Mutations in an antibody Fv designed against a gene transfer agent family protein

The target was a gene transfer agent family protein, or possibly one domain of it. Its site combined nonpolar and charged helical surfaces with neighboring loops and the C-terminal tail. All structures and binding outcomes described here were computed predictions, and none was measured experimentally.

Target sequence: MDFDDQLRRYFATDDLMSVTPDVLASGIEHMRVDFGLAQDGERRFALWAMLHMFGAAPDLDVAFDNEEDRNSARNLMELLERAAPE

Starting design: VH: EVQLQQSGPELVKPGASVKVSCKASGYTFTSYGMYWVKQNHGESLEWIAYIYDDGGSSFYNQKFQGKATVTLDKSSSTAFMHLNSLTSEDSAVYYCARGLASPDFWGQGTLVTVSA VL: QAVVTQESALTTSPGETVTLTCRSSTGAITKWHFANWVQEKPDHLFSGLIGVTSIRFPGVPARFSGSLTGDKAVLTITGAQTEDEAIYFCALRLAPRLVFGGGTKLTVL

Co-folded model of the target and the binder:
């Protein structure tokens, strides 16, 4: 999962350390809209993961319709808690 | 100007409950989450919980699971933390702090004293 | 359980550059830990200084800067002032958790 590609898409930068709180909040609003509109499961999961890292992910029961996807998200949360992405 | 105004100090008996409020102004309330932090007598800080969207996304420090419940009221731009079944170990100053990936603005703190 | 470690105390003088460090027991601190620095002044007055490793919050003086150096997050005060005497906490986001260091008491003599 390439978080740097998503930084470029939603924040017009690949430098996380240039993203101020207001810019972060604005980009997150855009990501949440795209998450609600996305139909592709891989794209939905990638958006959710980035939102989770920023503290703005929807609840798992709202985000995913089936238990398999919710379990995948829980597993990712545990992995990210132990080892942040590169 | 961003401000977080917390409710006043609480003096309560063991077994009681308290509800700490944190009223936000100066920004779009729904664009940020709220962290809750405990400061113990020895000055150490412990994260209690984080809530982003009302009624939805909330996360708790395992140590506070069952002790603390956090909520948001969008209509009043106010965050709440409810602490139940208080003991003397819960005596501390409690802070709200808005943020997303990390906190940026802090409330003034609410002193909670649990005394028999 | 992750432990965030800071110097317990540092002493500096007005005009000097001082560096405070923040380490994680889980390994190297990266940009995705969103290293955060907060200042505590007397009577429990907390003010955010730095977020996302290096972003100064509005109103924070330019003498405060944040960075990653080696495996650590670092707060640098360039040209310390007597009013900078305070306790400085770092916090790391181990999503969804927020983990605080023990705080560094900075004395400016």
């Amino acid at each position: 999962m390439d978080f740097d590609d998503q930084l470029r898409r939603y924040f017009a930068t690949d430098d996380l350390m240039s993203v101020t709180p207001d810019v972060l909040a604005s980009g997150i609003e855009h990501m949440r809209v795209d998450f609600g509109l996305a139909q592709d499961g891989e794209r939905r999961f990638a958006l959710w993961a980035m939102l989770h890292m920023f503290g703005a992910a929807p609840d798992l029961d709202v985000a995913f319709d089936n238990e398999e996807d919710r379990n995948s998200a829980r597993n990712l949360m545990e992995l990210l808690e132990r080892a942040a992405p590169e | 100007e961003v401000q977080l105004q917390q409710s006043g100090p609480e003096l309560v008996k063991p077994g009681a409950s308290v509800k700490v409020s944190c009223k936000a102004s100066g920004y779009t309330f729904t664009s940020y989450g709220m962290y809750w932090v405990k400061q113990n007598h020895g000055e150490s800080l412990e994260w209690i919980a984080y809530i982003y969207d009302d009624g939805g996304s909330s996360f708790y420090n395992q140590k506070f699971q069952g002790k603390a419940t956090v909520t948001l009221d969008k209509s009043s731009s106010t965050a709440f933390m409810h602490l139940n079944s208080l003991t003397s170990e819960d005596s501390a100053v409690y802070y709200c702090a808005r943020g997303l990936a990390s906190p940026d603005f802090w409330g003034q703190g609410t002193l909670v004293t649990v005394s028999a | 359980q992750a432990v965030v470690t800071q110097e317990s105390a540092l002493t500096t003088s007005p005009g000097e550059t001082v560096t405070l460090t923040c380490r994680s027991s889980t390994g190297a601190i990266t940009k995705w830990h969103f290293a955060n620095w907060v200042q505590e002044k007397p009577d429990h007055l907390f003010s955010g200084l730095i977020g996302v490793t290096s972003i100064r919050f509005p109103g924070v003086p330019a003498r405060f800067s944040g960075s990653l150096t080696g495996d650590k997050a670092v707060l640098t005060i360039t040209g310390a002032q007597t009013e900078d005497e305070a306790i400085y906490f770092c916090a790391l986001r181990l999503a969804p958790r927020l983990v605080f260091g023990g705080g560094t008491k900075l004395t400016v003599l």

Binder residues and mutations carry the prefix H: (heavy chain) or L: (light chain), and unprefixed residues belong to the target. Numbering is sequential along each chain. Each design was compared with the parent sequence, the best obtained up to that point.

1. With H:A101Y + L:V52W + L:A95H, the binder was expected to bind far less tightly. H:Ala101 had packed against Phe54 and shared a backbone hydrogen bond with it, while L:Val52 had touched Leu16 and L:Ala95 had touched Met53. No reliable complex emerged. The larger side chains may have crowded the interface, but their effects could not be separated.

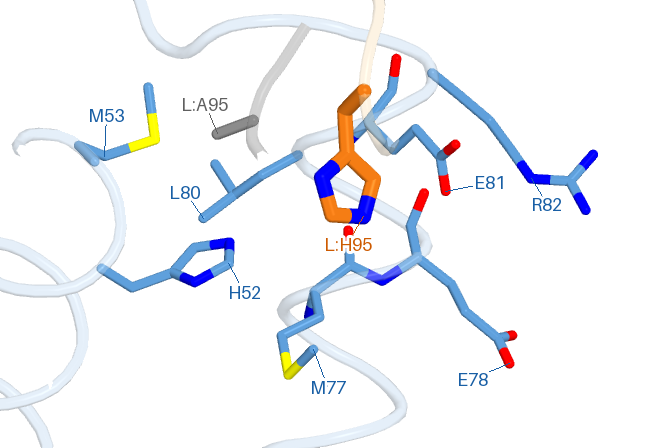
L:A95H near His52, Met53 and Glu81, overlaid on the parent pose, with the old side chain gray, the new one orange and target residues blue. Only one of the repeated predictions is pictured each time, with dashes for its possible hydrogen bonds; only those that persist from model to model count as bonds in the text.

2. Given L:T53F, predicted binding dropped. The CDR-L2 phenylalanine touched only Met17, as the threonine had. Some packing was gained elsewhere, but H:Tyr32 lost its hydrogen bond to Asp22, H:Ser57 lost its bond to the Ala57 backbone, and H:Leu100 left Leu24. The ring apparently disturbed the fit without finding new partners.

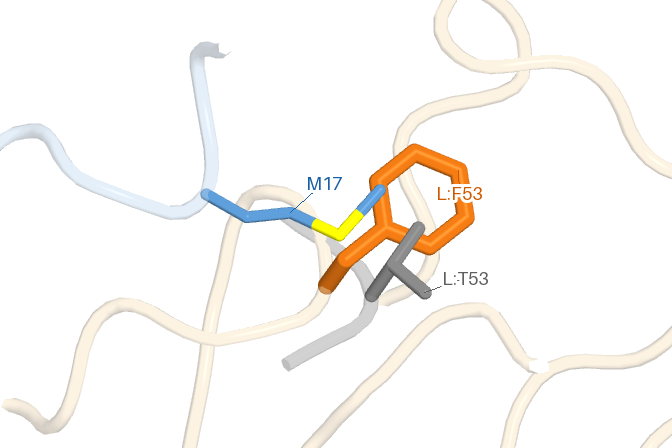
L:T53F beside Met17.

3. When L:A95I was introduced, the target was predicted to be held far more weakly. The CDR-L3 alanine had rested against Met53, and the mutant could not be placed with confidence. This spot probably had little room for a bulky, branched side chain.

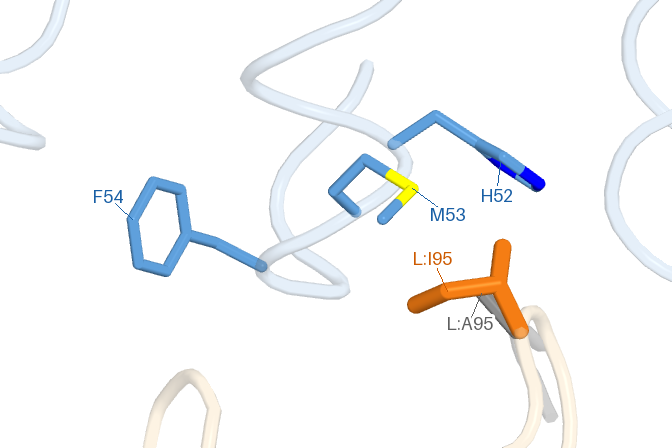
L:A95I with His52, Met53 and Phe54.

4. With H:S31G + H:L100K + L:S54I, the binder was expected to bind much less tightly. H:Ser31 had grazed Ala25, H:Leu100 had packed against Leu24, Ala25 and Ile28, and L:Ser54 had hydrogen-bonded to the Met17 backbone. The binding mode became uncertain. Placing a charge on a nonpolar patch and adding bulk at L:54 were both plausible causes.

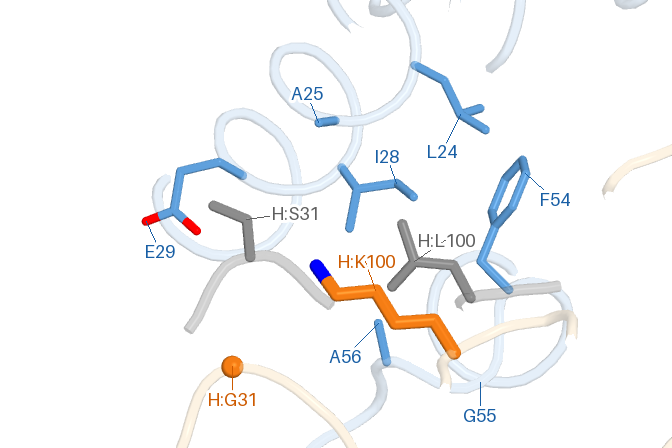
H:L100K and H:S31G near Leu24, Ala25 and Ile28.

5. Given H:D53T, predicted binding stayed about level, and the parent sequence was retained. The CDR-H2 aspartate had formed a salt bridge with Arg32, whereas threonine made no lasting contact. Elsewhere, L:Arg97 exchanged its salt bridge with Glu81 for a hydrogen bond to that residue's backbone. The ion pair with Arg32 seemed to offer little net benefit, perhaps because pairing charges costs them some hydration.

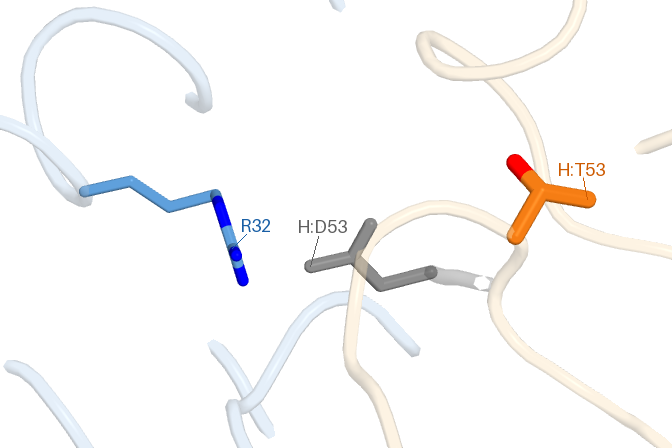
H:D53T beside Arg32.

6. When H:G56I was introduced, the computed hold on the target became far weaker. The CDR-H2 glycine had only brushed Asp59, and the mutant gave no dependable pose. So slight a contact did not explain the result, although the loop may have needed glycine's small size or backbone freedom.

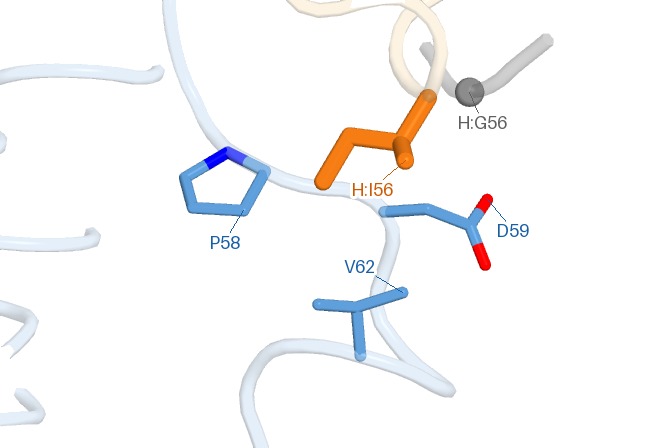
H:G56I near Pro58, Asp59 and Val62, overlaid on the parent pose.

7. With L:S54N, the binder was expected to bind far less tightly. The serine had hydrogen-bonded to the Met17 backbone, and no convincing complex formed with asparagine. Since an amide can also donate hydrogen bonds, its greater size or different geometry was the likelier problem.

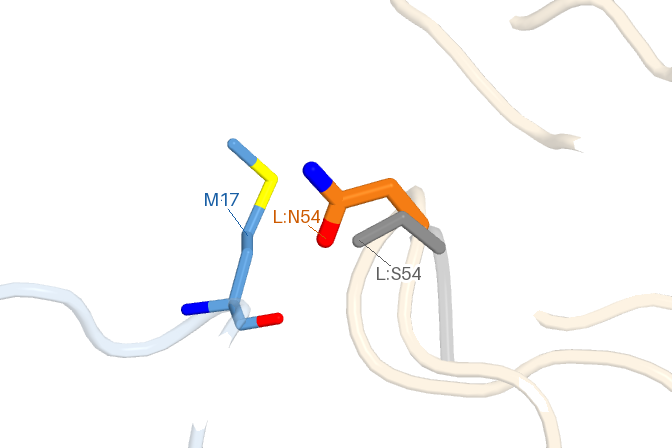
L:S54N beside Met17, overlaid on the parent pose.

8. Given H:L100A, predicted binding dropped steeply. The CDR-H3 leucine had covered Leu24, Ala25 and Ile28, and the mutant's placement was unresolved. Alanine was nonpolar but presumably too short to fill this helical patch.

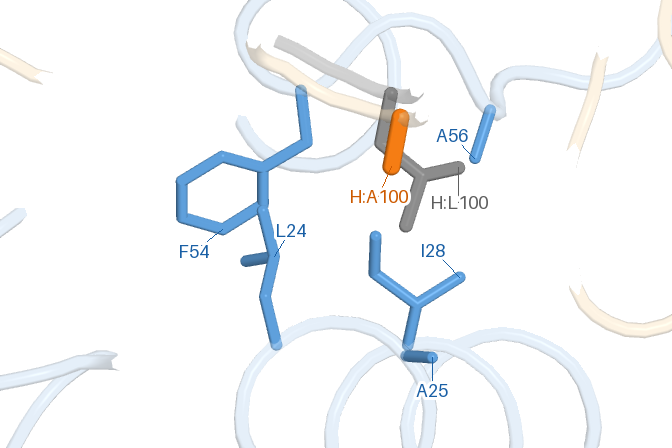
H:L100A facing Leu24, Ala25 and Ile28, overlaid on the parent pose.

9. When H:L100P was introduced, the target was predicted to be held much more weakly. Again no trustworthy pose was found. Proline lacked leucine's reach toward Leu24 and Ile28, and its ring may also have constrained the backbone next to the bond between H:Ala101 and Phe54.

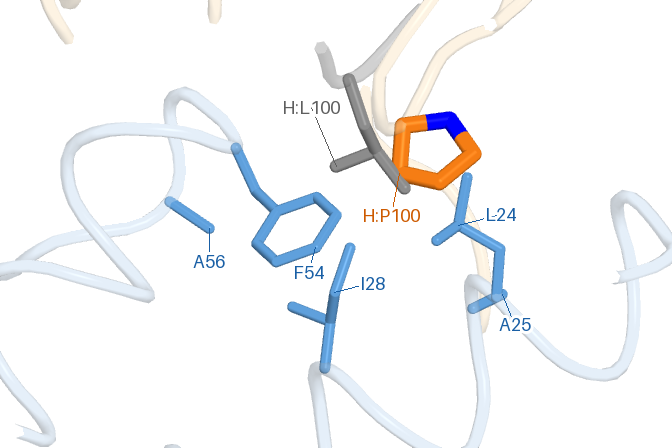
H:L100P with Leu24, Ala25, Ile28 and Phe54.

10. With H:L100R, the binder was expected to bind far less tightly, and its position on the target was uncertain. Arginine had ample length but brought a charge to the nonpolar surface that leucine had occupied. Together with designs 8 and 9, this suggested that the patch required both reach and hydrophobicity.

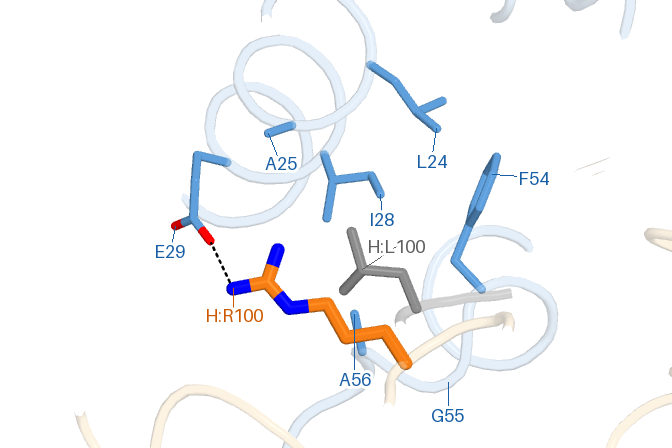
H:L100R near Leu24, Ala25, Ile28 and Glu29.

11. Given L:T53F + L:I55H + L:L94Y, predicted binding rose, and this design became the parent sequence. Position L:53 moved from Met17 to a hydrophobic cluster of Leu7, Leu16, Val19 and Phe54, while L:Trp32 gave up Leu16 and Phe54. L:Ile55 had packed along Met17, Ser18 and Thr20; the histidine kept Thr20 and hydrogen-bonded to the Met17 backbone. L:Leu94 had scarcely reached Glu81, whereas tyrosine lay against Glu81, Arg82 and Ala83. Because L:T53F alone had been unfavorable, the ring's new seating probably depended on its companions, and no single mutation could be credited.

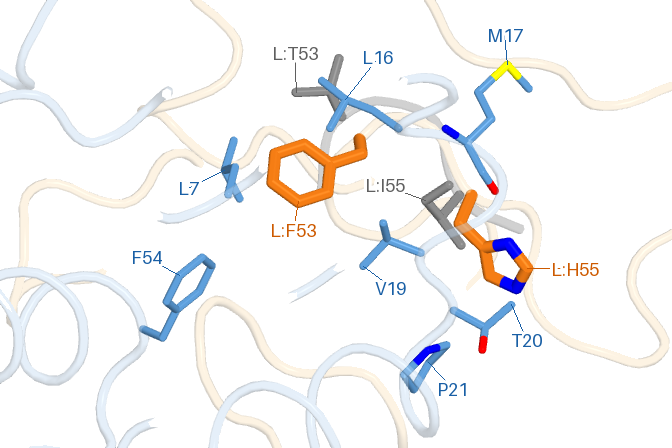
L:I55H and L:T53F with Leu7, Leu16, Met17, Val19, Thr20 and Phe54.

12. When L:W32F + L:F53T + L:H55V was introduced, the computed hold on the target weakened greatly. In CDR-L1, phenylalanine kept Phe3, Met53 and Pro85 and reached Glu86, but lost the tryptophan's contacts with Asp4 and Leu7. L:Thr53 left the hydrophobic cluster without finding a steady partner, and L:Val55 touched Met17 but could not replace the histidine's hydrogen bond. These losses probably acted together.

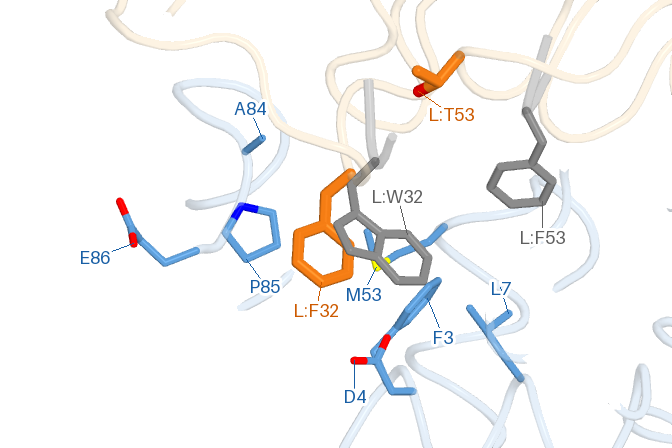
L:W32F and L:F53T near Phe3, Asp4, Leu7, Met53 and Pro85.

13. With H:Y32L + H:L100G + L:P96A, the binder was expected to bind much less tightly. H:Tyr32 had hydrogen-bonded to Asp22 and the Pro21 backbone, H:Leu100 had covered its helical patch, and L:Pro96 had packed against His52 and Glu81. Their replacements made only glancing contacts. The binder shifted, and CDR-H2 lost interactions with Arg32, Gly55 and Ala56. Removing the leucine might have been enough, judging from design 8, but was not isolated here.

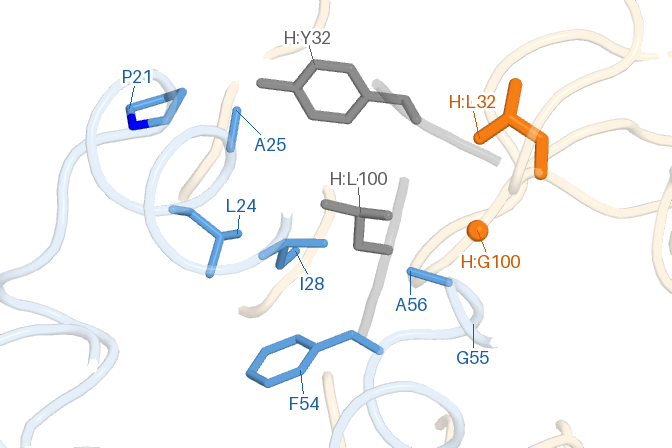
H:L100G and H:Y32L near Pro21, Leu24, Ala25 and Ile28.

14. Given L:W32G, predicted binding dropped sharply. The indole had spanned Phe3, Asp4, Leu7, Met53 and Pro85, whereas glycine merely skimmed Met53 and Ala84. Hydrogen bonds gained elsewhere, to Arg32 and the Val19 backbone, did not compensate. A large ring appeared necessary to bridge these parts of the target.

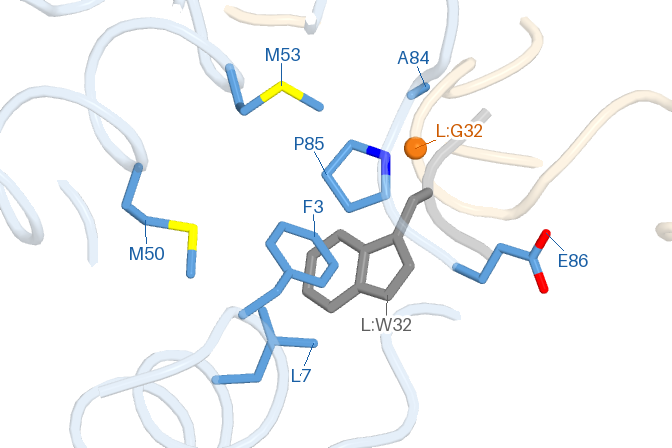
L:W32G with Phe3, Leu7, Met53, Ala84 and Pro85.

15. When H:D53N was introduced, the target was predicted to be held more tightly, and the mutation was carried forward. The salt bridge with Arg32 disappeared, and asparagine made no persistent contact. However, H:Asp54 gained a backbone hydrogen bond to Arg32, and H:Tyr52 packed against Gly55. A neutral residue of aspartate's shape may have let its neighbors settle better, a benefit not seen with threonine in the earlier parent sequence.

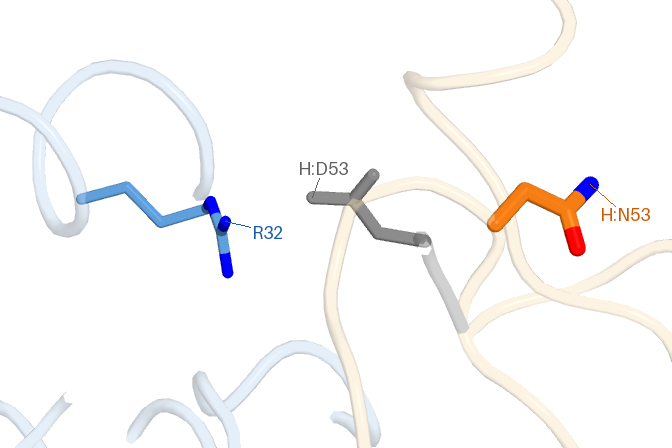
H:D53N beside Arg32.

16. With L:S54G, the binder was expected to bind more tightly, and the mutation was kept. By this stage the serine only grazed Met17, as did the glycine. Elsewhere, L:Lys31 left Leu16, L:Phe53 left Phe54, and L:Arg93 lost its hydrogen bond to the Met53 backbone, so the contacts did not explain the gain. Glycine may have eased the loop's conformation, consistent with the poor result for the larger asparagine.

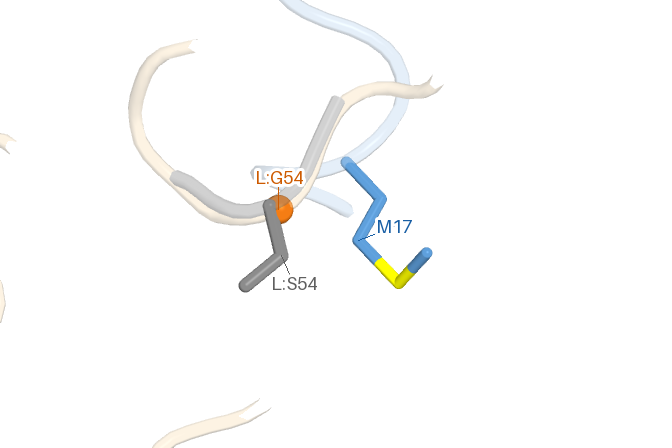
L:S54G beside Met17.

Design 16 was the best overall, carrying H:D53N + L:T53F + L:S54G + L:I55H + L:L94Y. Its interface was modelled with confidence, and its predicted binding was far stronger than that of the starting design.

Final design: VH: EVQLQQSGPELVKPGASVKVSCKASGYTFTSYGMYWVKQNHGESLEWIAYIYNDGGSSFYNQKFQGKATVTLDKSSSTAFMHLNSLTSEDSAVYYCARGLASPDFWGQGTLVTVSA VL: QAVVTQESALTTSPGETVTLTCRSSTGAITKWHFANWVQEKPDHLFSGLIGVFGHRFPGVPARFSGSLTGDKAVLTITGAQTEDEAIYFCALRYAPRLVFGGGTKLTVL

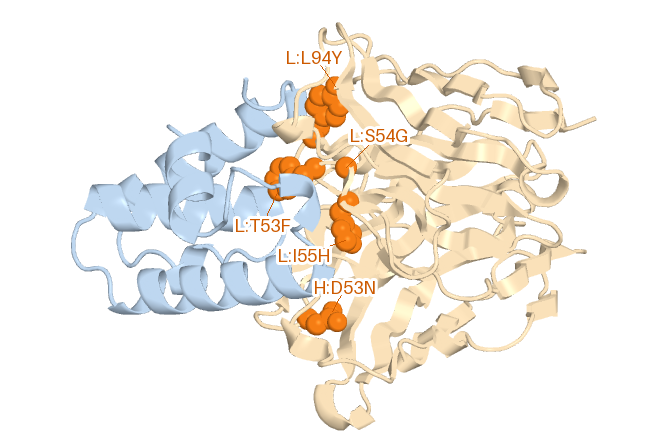
The final complex, with the target pale blue, the binder pale orange and side chains that differ from the start as orange spheres.

The predictions favored an interface built on nonpolar packing. The best-supported anchors were leucine at H:100, against Leu24, Ala25 and Ile28, and tryptophan at L:32, among Phe3, Leu7, Met53 and Pro85. Phenylalanine at L:53 against Leu7, Leu16 and Val19 was favored in combination with histidine at L:55, bonded to the Met17 backbone, and tyrosine at L:94, along Glu81 to Ala83. H:Tyr32 at Asp22 and H:Ala101 at Phe54 supplied hydrogen bonds, although neither was tested alone. Neutral asparagine was preferred at H:53, with H:Asp54 pairing with Arg32 in the final model.

Small residues suited the remaining tested spots: glycine at H:56 and L:54, and alanine at L:95. The predictions argued against adding bulk there, shortening or charging H:100, removing the ring at L:32, or introducing L:T53F on its own.